The binder covers a surface of the DUF4911 domain-containing protein from Actinomycetota that spans several strands, a neighboring helical region and adjoining loops. It is an antibody Fv, numbered sequentially along each chain. All structures are models, and every effect on binding is predicted from them rather than measured.

Target: MPDRTTYEIVIRGRPSARLLRPLLDDFTFEHHDDGTTGLIGPVTDTAHLHGLLAHLASVNAEVISIAPLTDQSDHRPRSATP

Starting design: VH: QVQLQESGPGLVKPSETLSLTCTVSGFPVNIALWHWVRQAPGKGLEWLGVIFPDALAVYNTPFTSRLTISVDTSKNQFSLKLSSVTAADTAVYYCARQALTAFDHWGQGTLVTVSS VL: EIVLTQSPDFQSVTPKEKVTITCRASQSIVKYLHWYQQKPDQSPKLLIKHATTLHSGIPSRFSGSGSGTDFTLTINSLEAEDAATYYCQQSYQMKTTFGQGTKLEIK

The two are predicted to dock like this:
Amino acid sequence: MPDRTTYEIVIRGRPSARLLRPLLDDFTFEHHDDGTTGLIGPVTDTAHLHGLLAHLASVNAEVISIAPLTDQSDHRPRSATP
Amino acid sequence: QVQLQESGPGLVKPSETLSLTCTVSGFPVNIALWHWVRQAPGKGLEWLGVIFPDALAVYNTPFTSRLTISVDTSKNQFSLKLSSVTAADTAVYYCARQALTAFDHWGQGTLVTVSS
Amino acid sequence: EIVLTQSPDFQSVTPKEKVTITCRASQSIVKYLHWYQQKPDQSPKLLIKHATTLHSGIPSRFSGSGSGTDFTLTINSLEAEDAATYYCQQSYQMKTTFGQGTKLEIK
């Protein structure tokens, strides 16, 4: 029984891991060849998502995209921006 | 072509420090996440830790007190030091690159034996 | 810690058979599950990424399926060179883990 949703949050640049530290244990990080960073991990509710986005805003991270990942049809190219 | 090559002593005495280096060619070390994984003889794969481009490392919990992973951008290398080794640390040690969360490139592995 | 449990631990197989290996995660990892092949005295080799995507250069007889907690690696029409140990890996969390491995041998 699913009780939380995985999100992918893509941010511009490669911010310092120290600035992202609150996310390190619960999220997977990927630095992409196009200069973006993917943050993938569990989100329990809307308040949790807003807290994550508030943290990213507090460190001046530019969020490019936010998407829930809910099934096998969710194929994302590494460089998803047109 | 991205290539990873582990190097270091193949024999280490108990209680001493195991030290390995992964030399990366064909790709800059400071723009990806790099991992160490080991495999004891006849056993499975055990993740040790990861190093970020800004030199912050995250370690598998049992190793937090003994393991140091570091990066040297000028040599395009990253390294592992494991202190206070015992026979249980005898293993083949691999370095690997993370790409889209999978490990798409692995070194050939280097056997480290802990023995007197 | 997310635990991955593979089944079976060992399987003796006949060439040209269809072989199925399973990996079960202790919690949902969505599709952040990867499969590796390791032949004796070699490093692991990425086969399948994100549960279903065949890595470049891997033969099409390999396929992956599943999401959430239950995942399957399938080898359609086994070849002798496929005798190896197979590992699943979760990358849902930074502290990644591997399954215990499934060893395939040729009868």

Initially, heavy-chain CDR-H2 lies against target Ser16, Ala17, Arg18 and Leu24. CDR-H3 and light-chain CDR-L3 meet the target strand carrying Thr28 and Phe29, while CDR-L1 covers target Thr6, Ile40 and Leu69. Each candidate derives from, and is compared with, the best design so far: the working design.

## Candidate 1

The binder carrying heavy-chain Gln98Asp and Ala99Asn is predicted to greatly underperform the working design. In CDR-H3, Gln98 hydrogen-bonds to the backbone of target Phe29, while Ala99 has no stable contact. The shorter aspartate may not reach that backbone, although the candidate cannot be placed reliably.

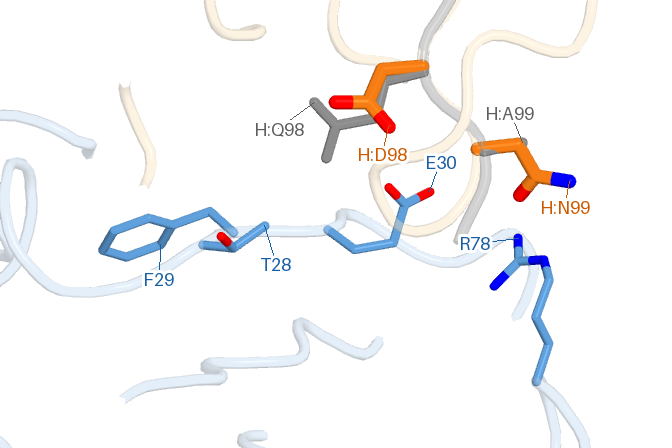
Heavy-chain Gln98Asp and Ala99Asn overlaid on the earlier pose near target Phe29 and Glu30, with old side chains gray, new ones orange and target residues blue. Only one of the repeated predictions is pictured each time, with dashes for its possible hydrogen bonds; the discussion ignores those that don't recur across predictions.

## Candidate 2

Upon heavy-chain Leu100Ser and light-chain Tyr92Phe, the complex is expected to form less readily. Leu100 only grazes the target, whereas Tyr92 rests against target Thr6 and hydrogen-bonds to it. Losing the tyrosine hydroxyl may matter, but the pose is uncertain and neither swap is isolated.

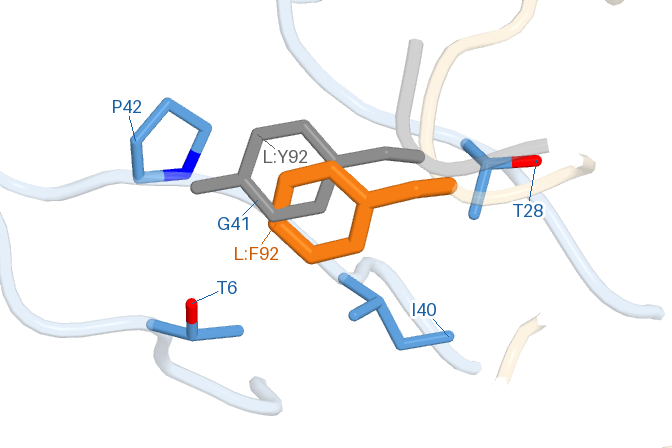
Light-chain Tyr92Phe near target Thr6 and Thr28.

## Candidate 3

The predicted effect of heavy-chain Asp54Thr on affinity is strongly detrimental. In CDR-H2, Asp54 hydrogen-bonds to target Ser16 and the Ala17 backbone. A carboxylate suits the exposed amides at the start of a helix, and neutral, branched threonine probably cannot replace it.

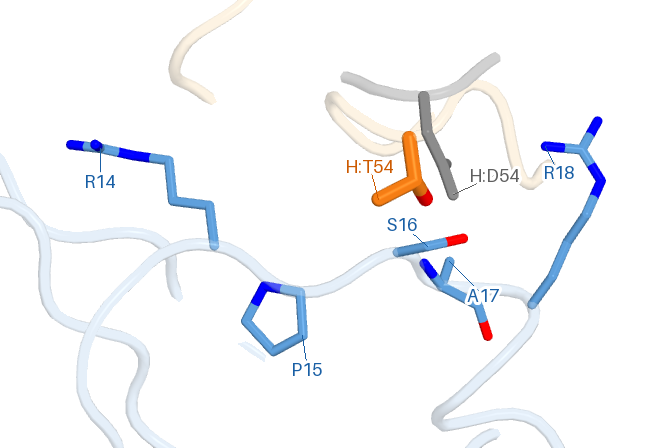
Heavy-chain Asp54Thr overlaid near target Ser16, Ala17 and Arg18.

## Candidate 4

For heavy-chain Phe27Lys with light-chain Val30Leu, modelled association is disfavored. Phe27 in CDR-H1 makes no lasting contact, and Val30 sits against target Thr6. With no dependable pose, crowding by leucine cannot be distinguished from a disturbed heavy-chain loop.

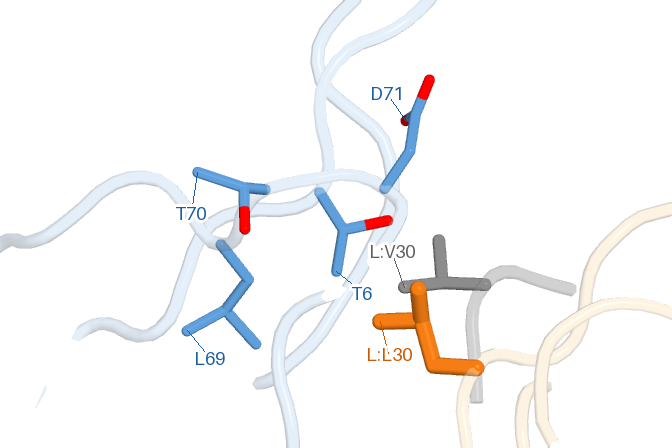
Light-chain Val30Leu near target Thr6 and Leu69.

## Candidate 5

With heavy-chain Leu56Thr, predicted association deteriorates sharply. Leu56 lies against target Ala17 and Arg18 in the helix. Threonine's placement is unresolved, but a shorter, more polar side chain probably covers this patch less well.

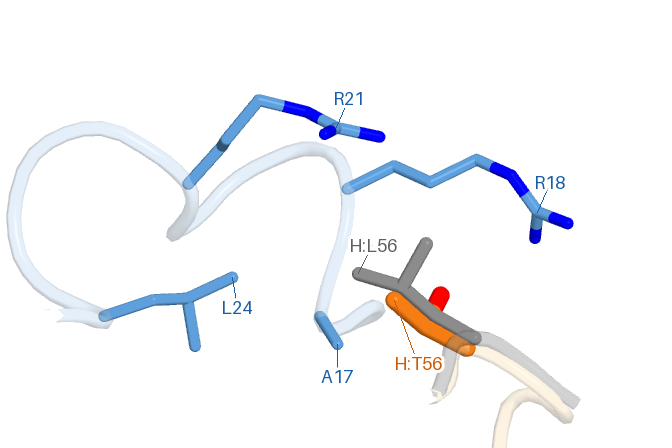
Heavy-chain Leu56Thr overlaid near target Ala17 and Arg18.

## Candidate 6

Heavy-chain Gln98Lys and Ala99Asn send computed binding far down. No reliable pose emerges. Like aspartate, lysine lacks the amide that bonds to the target Phe29 backbone, but both candidates also share Ala99Asn, which could be responsible.

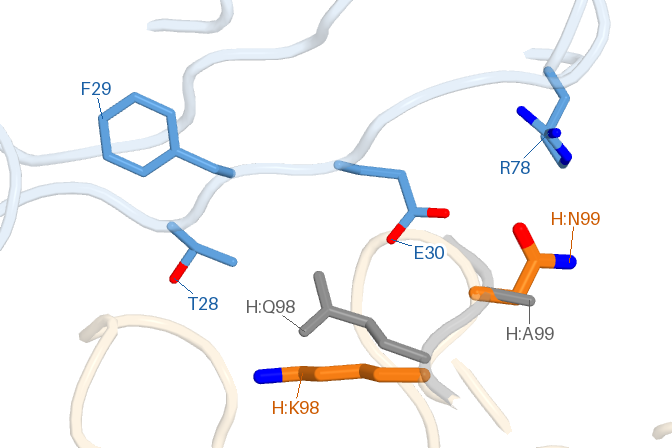
Heavy-chain Gln98Lys and Ala99Asn overlaid near target Phe29 and Glu30.

## Candidate 7

The binder carrying light-chain Val30Glu falls far short of the working design in predicted binding. Valine offers target Thr6 a compact nonpolar surface. Glutamate's contacts are uncertain, but its length and charge plausibly fit poorly there.

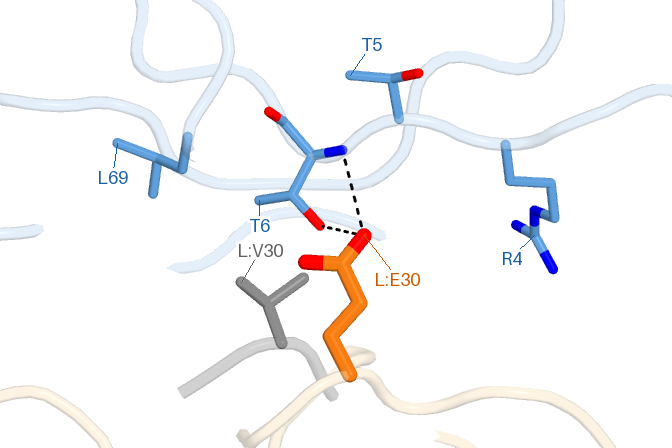
Light-chain Val30Glu near target Arg4, Thr6 and Leu69.

## Candidate 8

Upon heavy-chain Asp54Ser and light-chain Tyr32His, the complex is predicted to form much less readily. Serine removes the carboxylate beside target Ser16, and histidine shrinks the ring covering target Ile40 and Leu69. Either loss could contribute, and the new arrangement is unresolved.

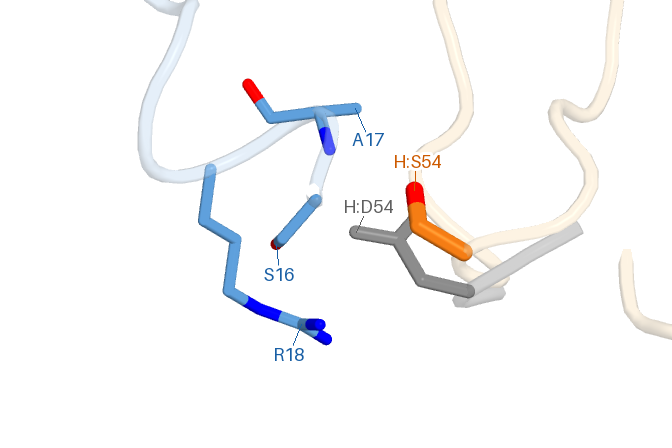
Heavy-chain Asp54Ser overlaid near target Ser16 and Ala17.

## Candidate 9

The expected effect of heavy-chain Ile31Arg and light-chain Tyr92Thr on affinity is detrimental. Ile31 brushes target Arg14 and His31, and Tyr92 engages target Thr6. Repulsion between arginines or loss of the aromatic ring could explain this, though no trustworthy pose confirms either.

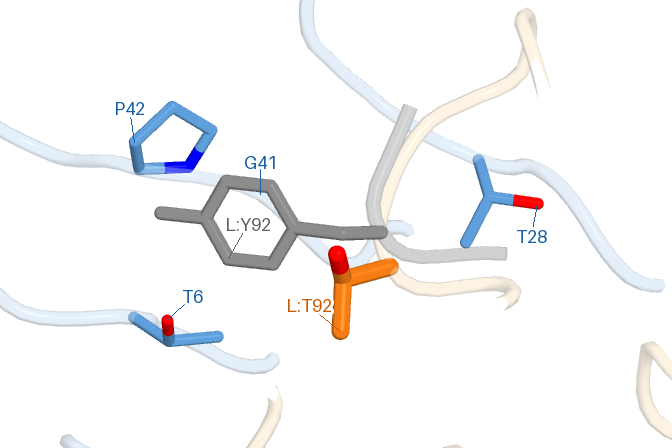
Light-chain Tyr92Thr near target Thr6 and Pro42.

## Candidate 10

For light-chain Met94Phe with Lys95Pro, computed association is heavily disfavored. Flexible Met94 fits against target Thr28 and Phe29, while Lys95 has no consistent target partner. The pose becomes uncertain: a rigid ring may fit badly, or proline may reshape CDR-L3.

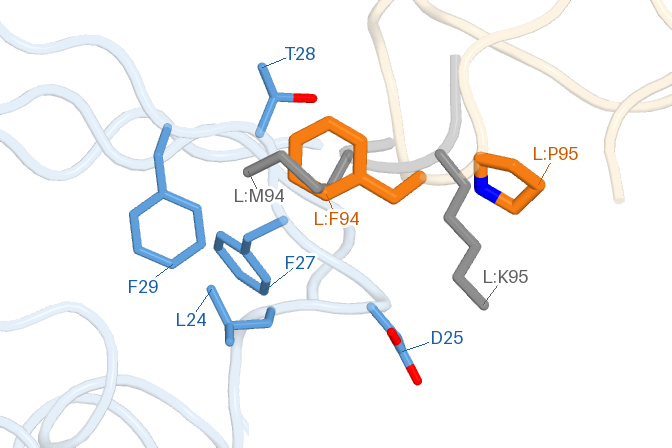
Light-chain Met94Phe and Lys95Pro overlaid near target Thr28 and Phe29.

## Candidate 11

With heavy-chain Asp54Leu and Ala99Arg, modelled association deteriorates greatly. Leucine's side chain cannot reproduce the hydrogen bonds to target Ser16 and Ala17, and arginine's contribution is unknown without a settled pose. The starting sequence remains the working design.

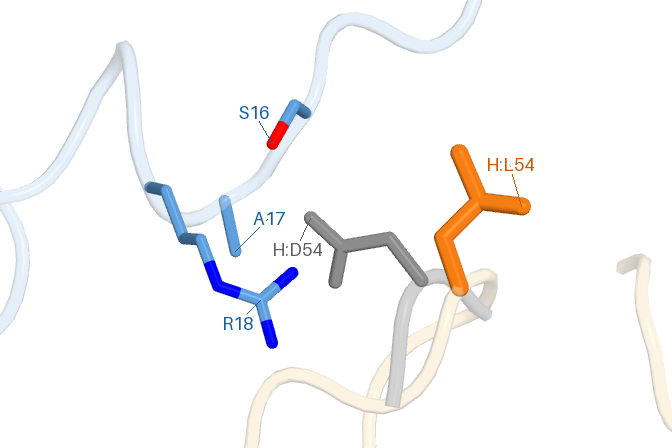
Heavy-chain Asp54Leu overlaid near target Ser16 and Ala17.

## Candidate 12

Heavy-chain Ala99Tyr sends predicted binding far up. Where alanine makes no stable contact, tyrosine rests against target Asp33 and hydrogen-bonds to it, suggesting that its reach and hydroxyl suit this acidic loop residue. Elsewhere, heavy-chain Leu100 gains contact with target Pro77, and the heavy-chain Asp54 backbone loses its bond to target Arg18. This becomes the working design.

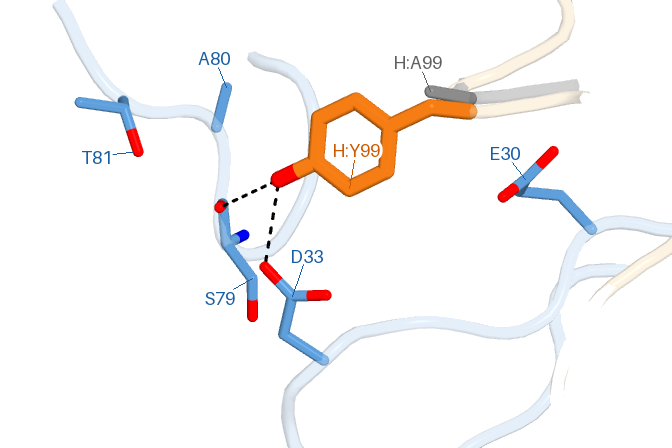
Heavy-chain Ala99Tyr near target Glu30 and Asp33.

## Candidate 13

The binder carrying heavy-chain Asp54Tyr and light-chain Ser28Arg is predicted to underperform by a wide margin. Ser28 only skims target Asp71, whereas Asp54 bonds to target Ser16 and the backbones of Ala17 and Arg18. Tyrosine may disrupt that network, but the pose is unreliable and the swaps act together.

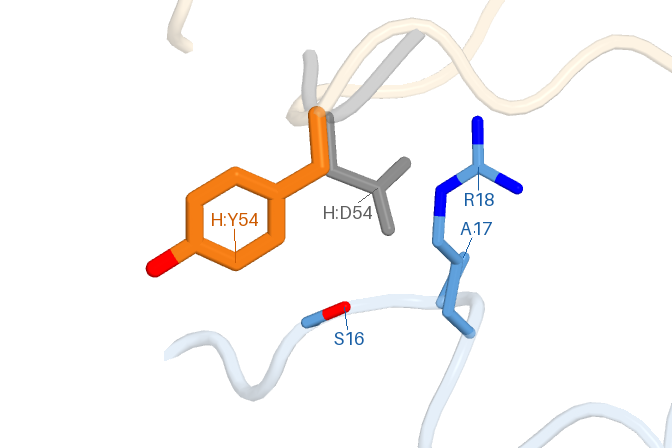
Heavy-chain Asp54Tyr overlaid near target Ser16, Ala17 and Arg18.

## Candidate 14

Upon heavy-chain Ile31Gly and light-chain Ser56Glu, the complex is expected to form more readily. Glycine keeps a glancing contact with target Arg14 but not His31, and light-chain position 56 in CDR-L2 remains without a steady partner. Heavy-chain Gln98, Leu100 and Thr101 lose hydrogen bonds to target Glu30, so the contacts do not explain the gain. Both swaps are kept.

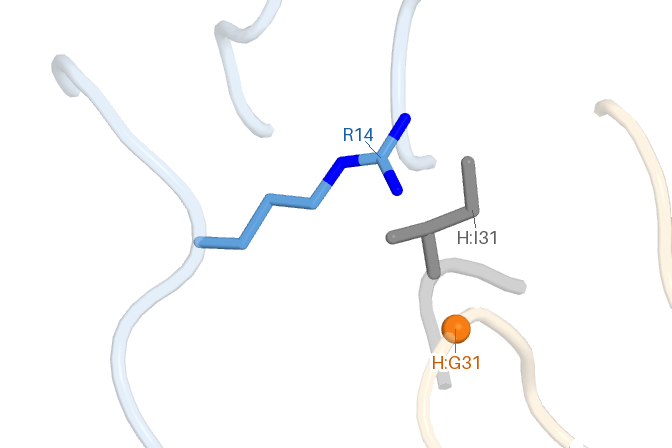
Heavy-chain Ile31Gly near target Arg14.

## Candidate 15

The computed effect of heavy-chain Tyr99Arg and light-chain Gln93Thr on affinity is severely detrimental. Despite its positive charge, arginine leaves target Asp33 for Ala80, while heavy-chain Leu100 picks up target Ser79. Light-chain position 93 grazes target Thr28 either way, so the lost tyrosine contacts are the likelier, though unproven, cause.

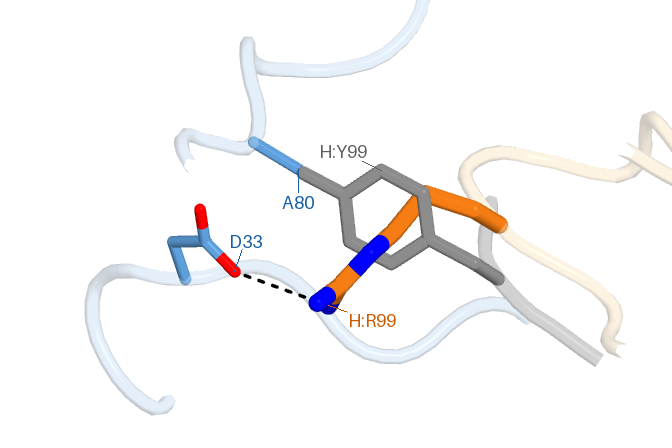
Heavy-chain Tyr99Arg near target Asp33 and Ala80.

## Candidate 16

For heavy-chain Val58Leu with Leu100Lys, predicted association is favored over the working design. Unlike valine, Leu58 reaches target Arg21 and Leu24, and heavy-chain Leu56 also gains contact with Arg21. Position 100 trades packing against target Glu30 for light contact with Glu30 and Asp33. Fuller helix coverage and lysine's complementary charge may each help, and both swaps carry forward.

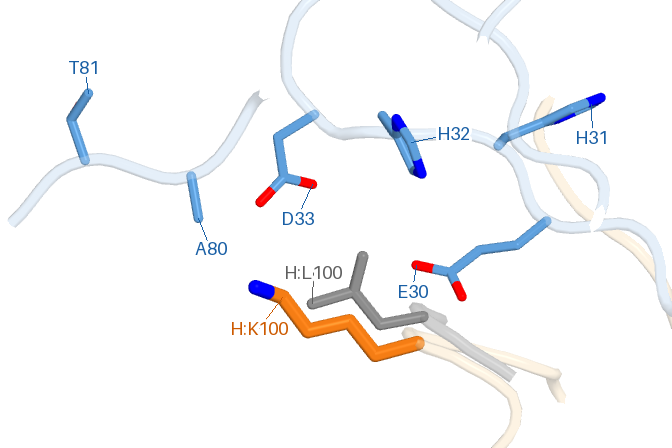
Heavy-chain Leu100Lys near target Glu30 and Asp33.

## Candidate 17

With heavy-chain Leu58Asn and Gln98Phe, modelled association deteriorates steeply. Asparagine puts a polar group where leucine meets target Arg21 and Leu24, and phenylalanine's ring cannot replace the hydrogen bond to target Phe29. No dependable pose separates these explanations.

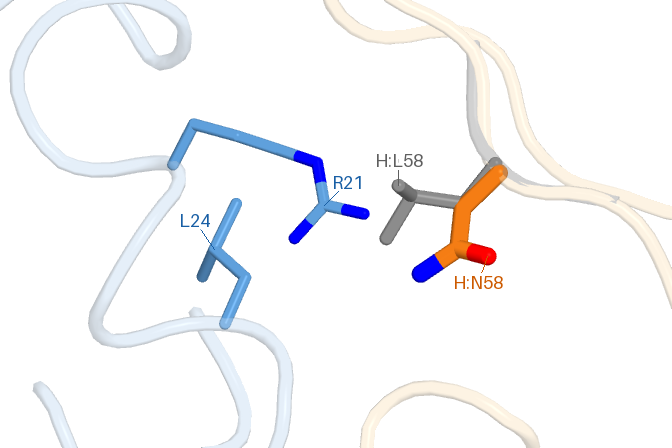
Heavy-chain Leu58Asn overlaid near target Arg21 and Leu24.

## Candidate 18

Heavy-chain Tyr99Thr and light-chain Gln27Tyr bring predicted binding down. Threonine loses the hold on target Asp33, while light-chain position 27 still only brushes target Arg4. Heavy-chain Gln98 and light-chain Ser91 and Met94 also lose contacts at target Thr28 or Phe29, suggesting a looser fit along the strand.

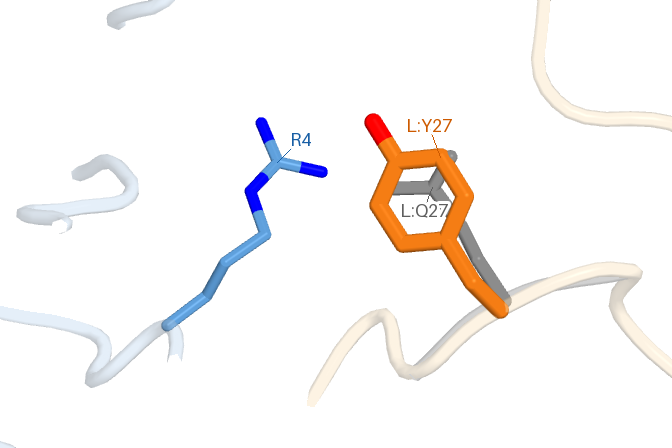
Light-chain Gln27Tyr near target Arg4.

## What the predictions favor

Candidate 16 is the best design overall, with predicted binding far above the start. It carries heavy-chain Ile31Gly, Val58Leu, Ala99Tyr and Leu100Lys, plus light-chain Ser56Glu.

Final design: VH: QVQLQESGPGLVKPSETLSLTCTVSGFPVNGALWHWVRQAPGKGLEWLGVIFPDALALYNTPFTSRLTISVDTSKNQFSLKLSSVTAADTAVYYCARQYKTAFDHWGQGTLVTVSS VL: EIVLTQSPDFQSVTPKEKVTITCRASQSIVKYLHWYQQKPDQSPKLLIKHATTLHEGIPSRFSGSGSGTDFTLTINSLEAEDAATYYCQQSYQMKTTFGQGTKLEIK

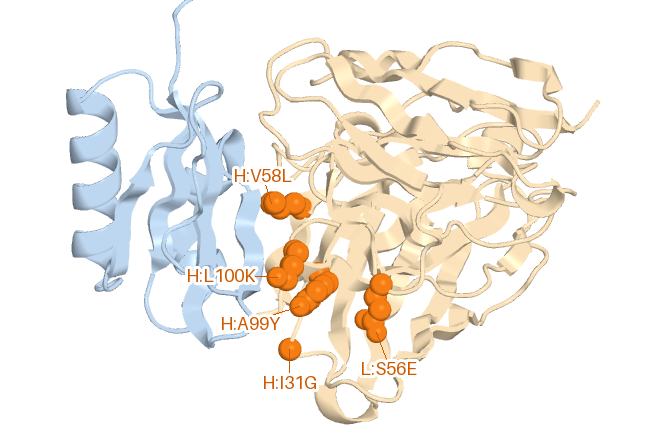
The final complex, with the target pale blue, the binder pale orange and side chains that differ from the start as orange spheres.

At the target helix, the predictions favor a short carboxylate at heavy-chain position 54, flanked by nonpolar Phe52, Leu56 and Leu58. In CDR-H3, they favor tyrosine at heavy-chain position 99 to reach target Asp33, the only gain traced to a single swap, with Gln98 retained for its bond to the target Phe29 backbone. Across the strands, the favored light chain keeps compact Val30, aromatic Tyr32 and Tyr92, and flexible Met94.

The clearest swaps to avoid are threonine at heavy-chain position 54 or 56 and glutamate at light-chain position 30. Every candidate that replaces heavy-chain Asp54, Gln98 or Tyr99 is also predicted to bind less well, although most carry a second swap. The remaining preferences rest on paired swaps or modelled contacts alone and are less certain.